Nanobody variants against a sigma-70 region 4 domain protein

The binder covers a mixed surface on an RNA polymerase sigma-70 region 4 domain-containing protein from Bacillaceae: helices bearing both hydrophobic and charged side chains, with a short strand and loops nearby.

Target sequence: MEEKEITKEDVLFYLDMIGSIYGPSFKPKIGKLKPYYSLIKERDSEEYKRFIYVYHNYRDCLKEREKTILDFQYGLKGKIPSLKEIGAYFGISSSRTSKIRNNAERQITSEIRKFLYGKSREYFML

Starting nanobody: DVQLQASGGGSVQAGGSLRLSCVASQNLSIDWFLGWYRQVPGSQRERVALIFRESEFYAGSVEGRFTISRDNAKNSIYLQMNNLKPEDSAVYYCRAFKRKIYWGQGTQVTVSS

The two are predicted to dock like this:
């Protein structure tokens, strides 16, 4: 059976899960985690499957290191390592790893915006 | 369909506080994204705050001054707004999102200098 097309609500769900920076500043409260952090502990849930489905549809826009970092962070490689452990794998700091992760999520966000609005920038629907 | 009813807006002097409430027509689990947005005439609606389980997000312009919360027993979402400024004047809309996006009708906040 052919999988249904990704809907607008599917991609918006992903964007909310990563705490997408859509506009100049929208940040998690200090001491609070991105929404997906609790979701990746429930990998049998329909919410996790929806999140991962969207990720897989956009994952190929990323470079190999970016893919690997998000695959780890999203629980696709079994046990979820800390940013420090991921950084050690690549010989970089946890701060550098966090920046690479954030940039990878921004790149996926950019591709989702093209999907939602074509080449024009539209702020509807957020 | 989920119906959302926002209330608690009003007029207040700069430096004052307001608490917005949003009541849902049905119980919303912790698996719903709940948020507050605001809009001034002629501008796009902008995100103010978002809550999902234990995660909270805020626009930089309101961080430290606004707090989003939920009370699942009352099917309610709140926005506590402290140290209000004239630039906070807008219509405030609550939003609920799991499968589909649902919006409240909005409540006016007016902050005078």
């Amino acid at each position: 059976m052919e999988e249904k097309e990704i809907t607008k609500e599917d991609v918006l769900f992903y964007l909310d899960m990563i705490g997408s920076i859509y506009g100049p500043s929208f940040k998690p409260k200090i001491g609070k985690l991105k929404p997906y952090y609790s979701l990746i502990k429930e990998r049998d849930s329909e919410e996790y499957k929806r999140f991962i489905y969207v990720y897989h549809n956009y994952r190929d826009c990323l470079k190999e290191r970016e893919k690997t970092i998000l695959d780890f962070q999203y629980g696709l490689k079994g046990k979820i390592p800390s940013l420090k452990e991921i950084g050690a794998y690549f010989g970089i700091s946890s701060s550098r790893t966090s920046k690479i992760r954030n940039n990878a999520e921004r790149q996926i966000t950019s591709e989702i915006r093209k999907f939602l609005y074509g080449k024009s920038r539209e702020y509807f629907m957020l | 369909d989920v119906q959302l009813q926002a209330s608690g807006g009003g007029s207040v002097q700069a430096g004052g506080s307001l608490r917005l409430s949003c009541v849902a027509s049905q119980n919303l689990s912790i698996d719903w994204f709940l948020g507050w947005y605001r809009q001034v005439p002629g501008s796009q609606r902008e995100r103010v705050a978002l809550i999902f389980r234990e995660s909270e997000f805020y626009a930089g312009s309101v961080e430290g001054r606004f707090t989003i919360s939920r009370d699942n027993a009352k099917n309610s979402i709140y926005l506590q707004m402290n140290n209000l400024k004239p630039e906070d004047s807008a219509v405030y809309y609550c939003r609920a999102f799991k499968r589909k996006i649902y919006w409240g009708q909005g409540t006016q906040v007016t902050v005078s200098s």

Residues are numbered sequentially along each chain, without an antibody numbering scheme. All structures and binding outcomes are computed predictions, and none is measured. Each variant is made from the baseline, the best design so far, and every change is in the binder.

1. Carrying F to L at position 33 (CDR1), S to P at 55 and Y to F at 58 (both CDR2), the nanobody is predicted to bind far more weakly than the baseline. Binder F33 rests against target F13, D16, M17 and P35, while positions 55 and 58 only graze the target. Leucine shrinks the hydrophobic face and proline constrains the backbone, but the variant has no reliable placement to show which matters.

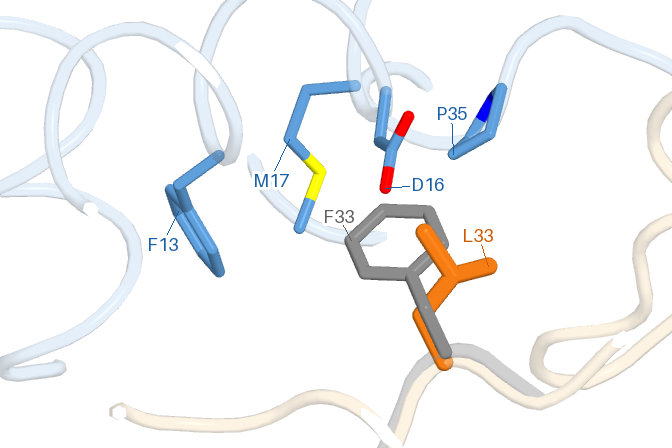
F to L at position 33, laid onto the earlier pose near target F13, D16, M17 and P35, with the old side chain gray, the new one orange and target residues blue. Dashes in these pictures mark polar contacts in a single prediction; only those that persist from model to model count as bonds in the text.

2. L to M at position 50, E to N at 54 (both CDR2) and R to L at 99 (CDR3) are predicted to give a poorer binder than the baseline. Binder L99 removes a like charge near target R50 and hydrogen-bonds to it through the backbone, and binder M50 reaches target D16. However, position 54 has no stable contact and binder F97 leaves target D16. These contacts do not clearly explain the loss.

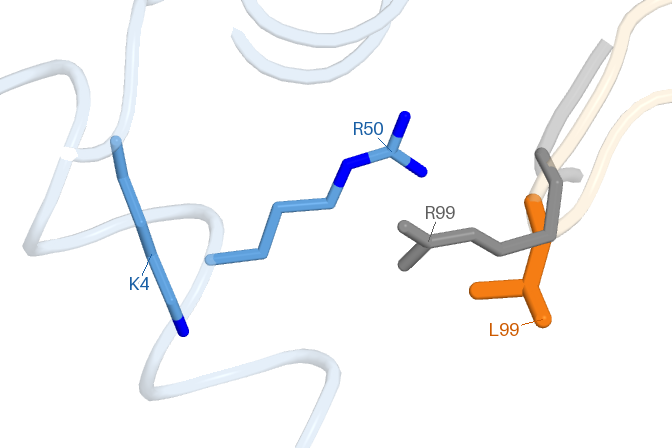
R to L at position 99, with target K4 and R50.

3. F to V at position 33, F to L at 97 (CDR3) and R to V at 99, when placed in the baseline, favorably shift predicted binding. Binder V33 keeps target F13 and D16, binder L97 keeps target F13, and the repulsion from target R50 disappears. Binder L50, F52 and I101 gain contacts with target D16, L39 and E9 respectively, although binder K98 loses its salt bridge to target E47. The smaller side chains may let their neighbors settle closer. All three changes enter the baseline.

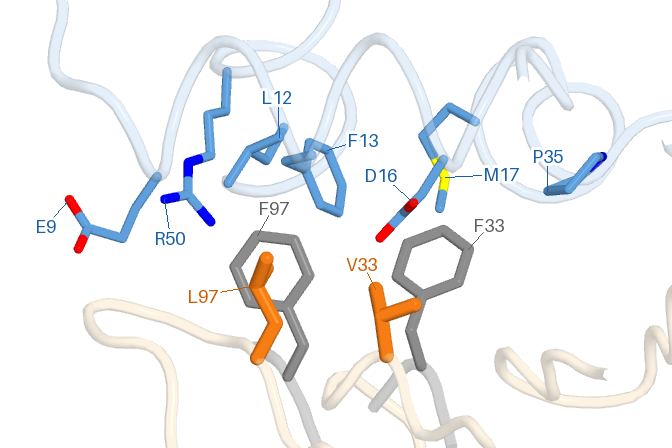
F to L at position 97 and F to V at 33, with target E9, L12, F13, D16, M17 and P35.

4. Here R to L at position 53 (CDR2), K to E at 98 and I to H at 101 (both CDR3) are examined. Modelled binding is greatly diminished, with no dependable docking. Binder R53 forms salt bridges with target E42 and E47 and a hydrogen bond to the S38 backbone, which a leucine side chain cannot do. Glutamate at 98 adds negative charge facing an acid-rich region, and histidine replaces the isoleucine against target E9.

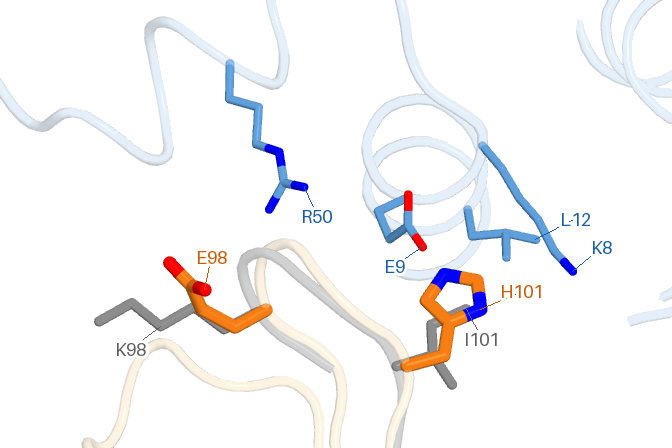
I to H at position 101 and K to E at 98, laid onto the earlier pose beside target K8, E9, L12 and R50.

5. When D to E at position 31 (CDR1), F to V at 52 (CDR2) and R to H at 53 are introduced, the predicted complex is much weaker. Its geometry is uncertain. Valine probably cannot cover target F13, M17 and L39 as binder F52 does, and histidine lacks arginine's reach and dependable charge. Position 31 remains acidic beside target E47.

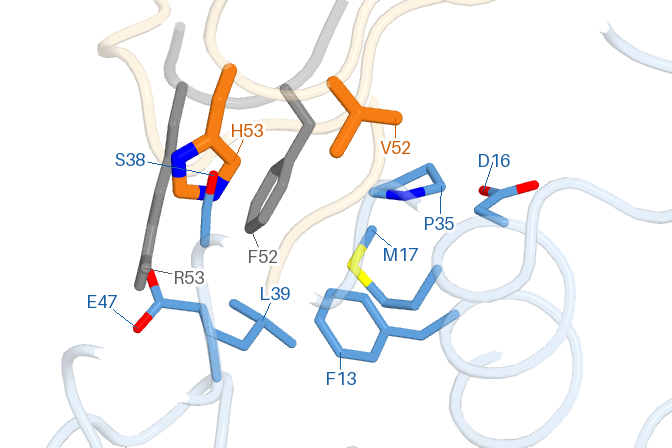
F to V at position 52 and R to H at 53, with target F13, M17, S38, L39 and E47.

6. For V to F at position 33, E to I at 56 (CDR2) and K to R at 100 (CDR3), the computed result is a large loss relative to the baseline. No clear binding mode emerges. Isoleucine cannot keep binder E56's salt bridge to target K29, and the restored ring may no longer suit the space beside target F13. Position 100 only brushes target E9 in the baseline.

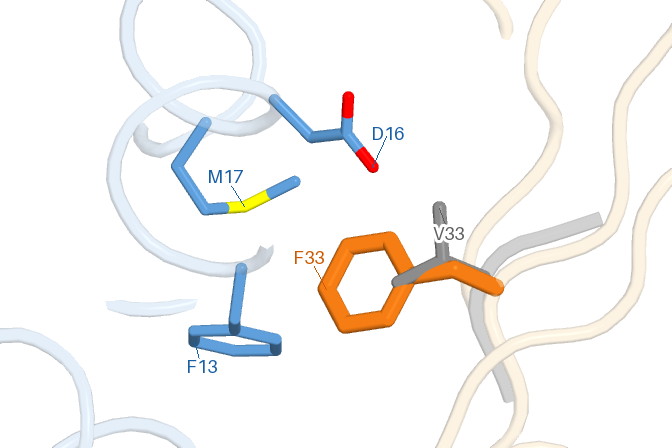
V to F at position 33, with target F13, D16 and M17.

7. Carrying only V to G at position 99, the nanobody is expected to be a weaker binder than the baseline. Both residues make just glancing contact with target E9 and R50. Elsewhere, binder L97 gains target E9 and binder F57 loses target K27. Glycine may loosen CDR3, an effect the local contacts would not show.

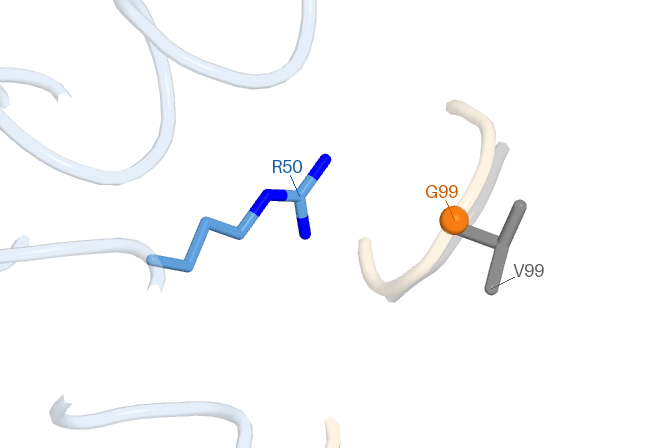
V to G at position 99, with target R50.

8. D to A at position 31, F to Y at 52 and A to Q at 59 (CDR2) are predicted to yield a much poorer binder. Alanine removes a like charge near target E47, but also most of that contact. Binder Y52 meets target M17 and P35 while losing F13 and L39, perhaps because its hydroxyl suits this hydrophobic patch poorly. Binder Q59 finds no lasting partner, binder R47 and F57 leave target F26, and F57 also leaves target K27.

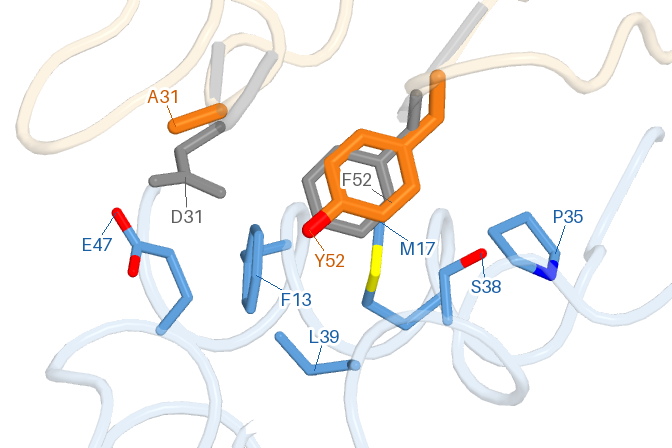
F to Y at position 52 and D to A at 31, with target F13, M17, P35, L39 and E47.

9. F to M at position 52, Y to W at 58 and L to V at 97 shift predicted binding very unfavorably. The binder cannot be placed with confidence. Methionine and valine both trim side chains that lie against target F13. Tryptophan adds bulk where binder Y58 touches target K29 and pairs with the K27 backbone. Any of these could disturb the fit.

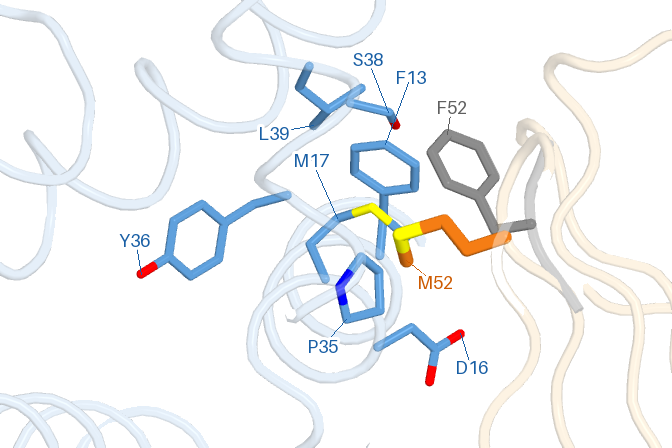
F to M at position 52, laid onto the earlier pose among target F13, M17, P35 and L39.

10. Here V to F at position 33, E to I at 56 and V to D at 99 are examined. Predicted binding is sharply diminished, and the arrangement is unresolved. The changes at 33 and 56 repeat variant 6, which makes that pair suspect without separating them. Aspartate could attract target R50, but it would also lie near target E9.

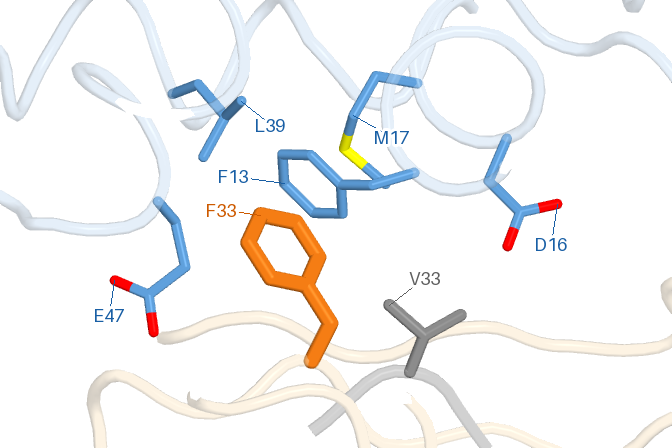
V to F at position 33, with target F13, D16, M17, L39 and E47.

11. With V to Y at position 33, L to F at 97 and K to Y at 98, the modelled complex is far weaker. No trustworthy structure results. Binder V33 and L97 both sit against target F13, so rings at both sites may crowd it. Binder K98 bonds to target R50 through its backbone, leaving that side chain's role unclear.

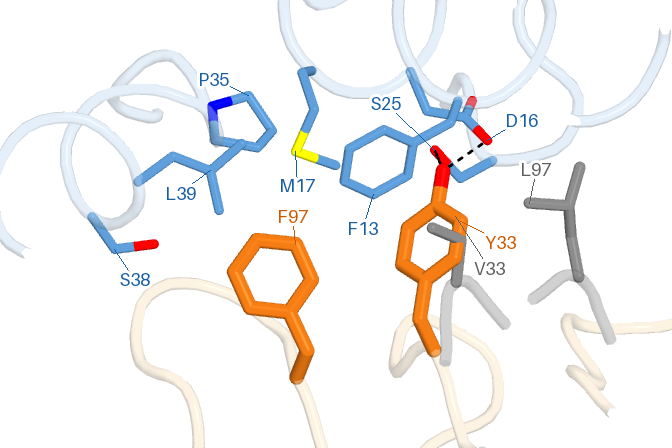
V to Y at position 33 and L to F at 97, with target F13, D16, M17 and P35.

12. For F to V at position 57 (CDR2) alone, the computed result is a gain over the baseline. Valine keeps target F26, K27, P28 and P35 and gives up K34. The ring is evidently dispensable, and a less bulky hydrophobic group may fit more comfortably against the target strand. This becomes the baseline.

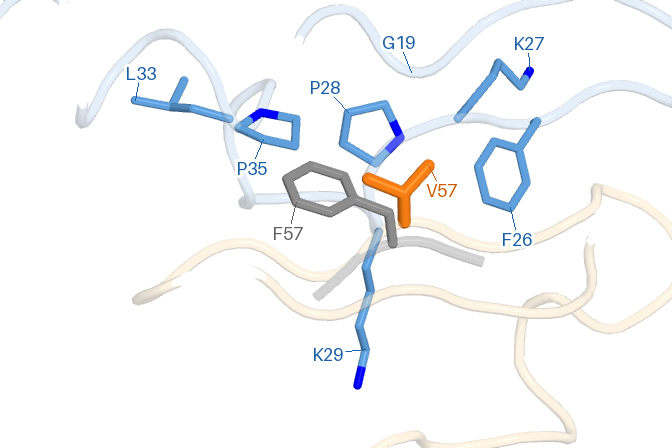
F to V at position 57, with target F26, K27, P28 and P35.

13. Carrying V to A at position 33, L to V at 50 and E to D at 54, the nanobody is predicted to be a weaker binder than the baseline. Binder A33 retains target D16 but loses F13, suggesting that alanine is too small. Binder V50 keeps target D16 and F26, and position 54 stays peripheral. Binder E56 gains a salt bridge to target K29 and binder L97 reaches target E9, while binder W103 leaves target L126.

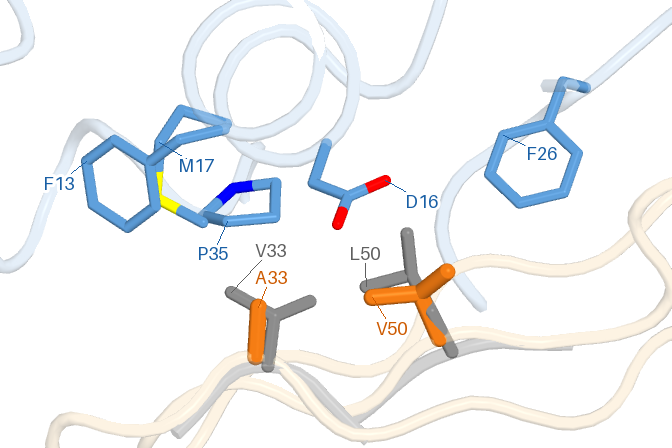
L to V at position 50 and V to A at 33, with target F13, D16, M17 and F26.

14. V to L at position 33, E to Q at 56 and R to N at 95 (CDR3) are expected to make a far poorer binder. Its position on the target is undetermined. Short, neutral asparagine cannot replace binder R95's salt bridge to target D16. Glutamine removes the negative charge near target K29, and leucine adds bulk beside target F13.

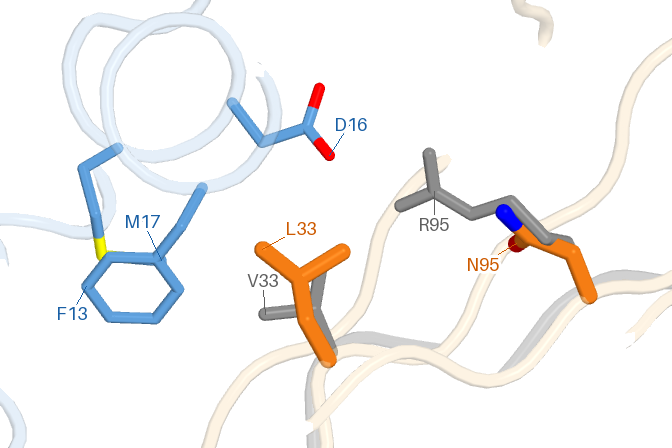
V to L at position 33 and R to N at 95, with target F13, D16 and M17.

15. V to F at position 57, L to F at 97 and V to D at 99 move predicted binding strongly in the unfavorable direction. The binder shifts, with its F57 meeting target L33, K34 and P35 instead of the strand. Binder R47 and L50 lose target F26, and binder S55 loses target P35. Binder F97 adds target E9, but D99 forms no salt bridge with target R50. Reversing variant 12 probably accounts for part of the loss.

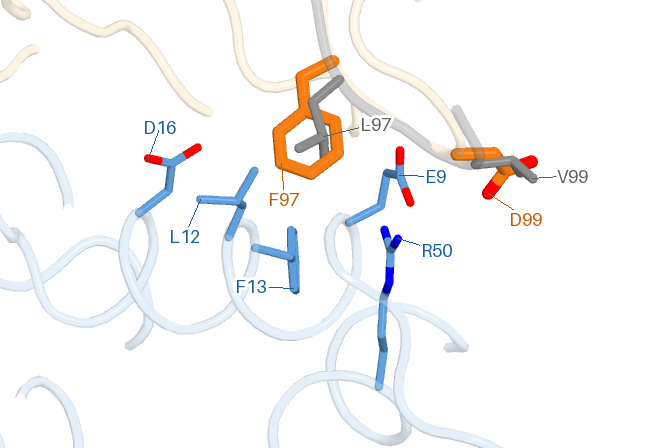
L to F at position 97 and V to D at 99, with target E9, L12, F13 and R50.

16. Here E to S at position 54, V to M at 57 and Y to L at 58 are examined. Predicted binding is enhanced. Binder M57 keeps valine's contacts and adds target G19, plausibly because a flexible chain reaches farther without a ring's width. Binder L58 preserves the backbone bond to target K27 and the contact with K29. Binder S54 stays peripheral, while binder E56 now lies against target K29 and forms a salt bridge with it. The three changes enter the baseline together.

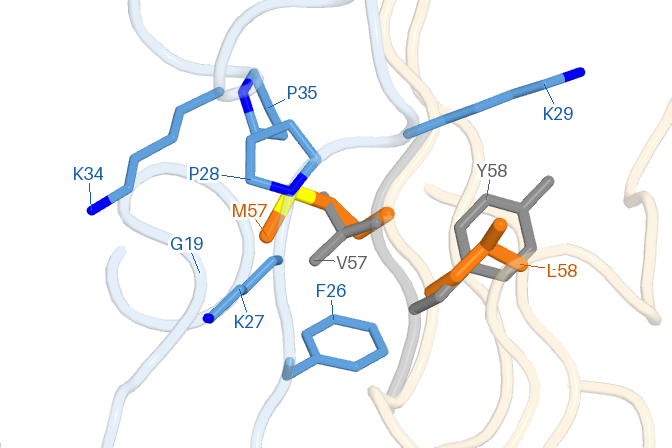
V to M at position 57 and Y to L at 58, with target G19, F26, K27, P28, K29 and P35.

17. When R to S at position 95, L to Y at 97 and K to Y at 98 are introduced, the predicted complex is much weaker. The binder finds no convincing orientation. Serine forfeits the salt bridge to target D16, tyrosine may crowd target L12 and F13 where leucine fits, and position 98 loses its positive charge.

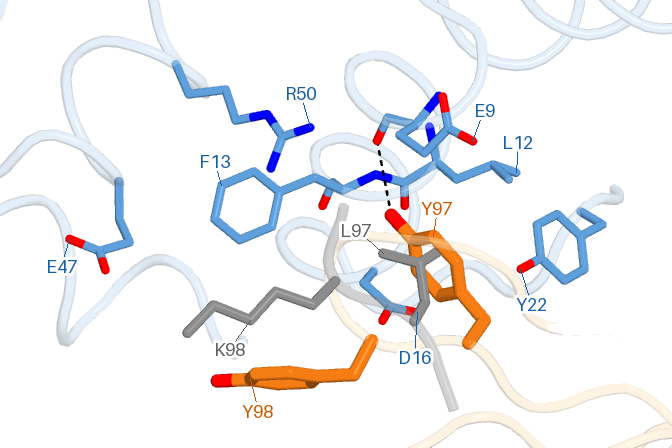
L to Y at position 97 and K to Y at 98, with target L12, F13, D16, E47 and R50.

Variant 16 is the best design overall, with a confidently modelled interface and far better predicted binding than the start. It carries V33, S54, M57, L58, L97 and V99.

Final nanobody: DVQLQASGGGSVQAGGSLRLSCVASQNLSIDWVLGWYRQVPGSQRERVALIFRSSEMLAGSVEGRFTISRDNAKNSIYLQMNNLKPEDSAVYYCRALKVKIYWGQGTQVTVSS

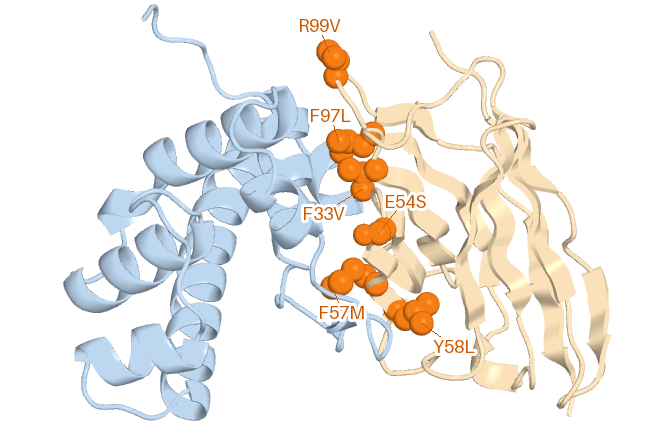
The final complex, with the target pale blue, the binder pale orange and side chains that differ from the start as orange spheres.

The predictions favor closely sized hydrophobic side chains around target F13: valine at binder position 33, leucine at 97, and phenylalanine at 52, which also covers target M17, P35 and L39. They favor keeping binder arginines at 47 and 95 for target D16, and at 53 for target E42 and E47, although position 47 is never varied.

Along the target's S25 to K29 stretch, the preferred design uses backbone hydrogen bonds from binder positions 56, 58 and 60. It places glutamate at 56 against target K29 and a nonaromatic hydrophobic residue at 57.

Single changes argue against phenylalanine at 57 and glycine at 99, where valine is preferred. Evidence from combined changes is less specific, but the predictions also disfavor rings at 33 and 97, replacing binder F52, and removing the charges at 53, 56 or 95.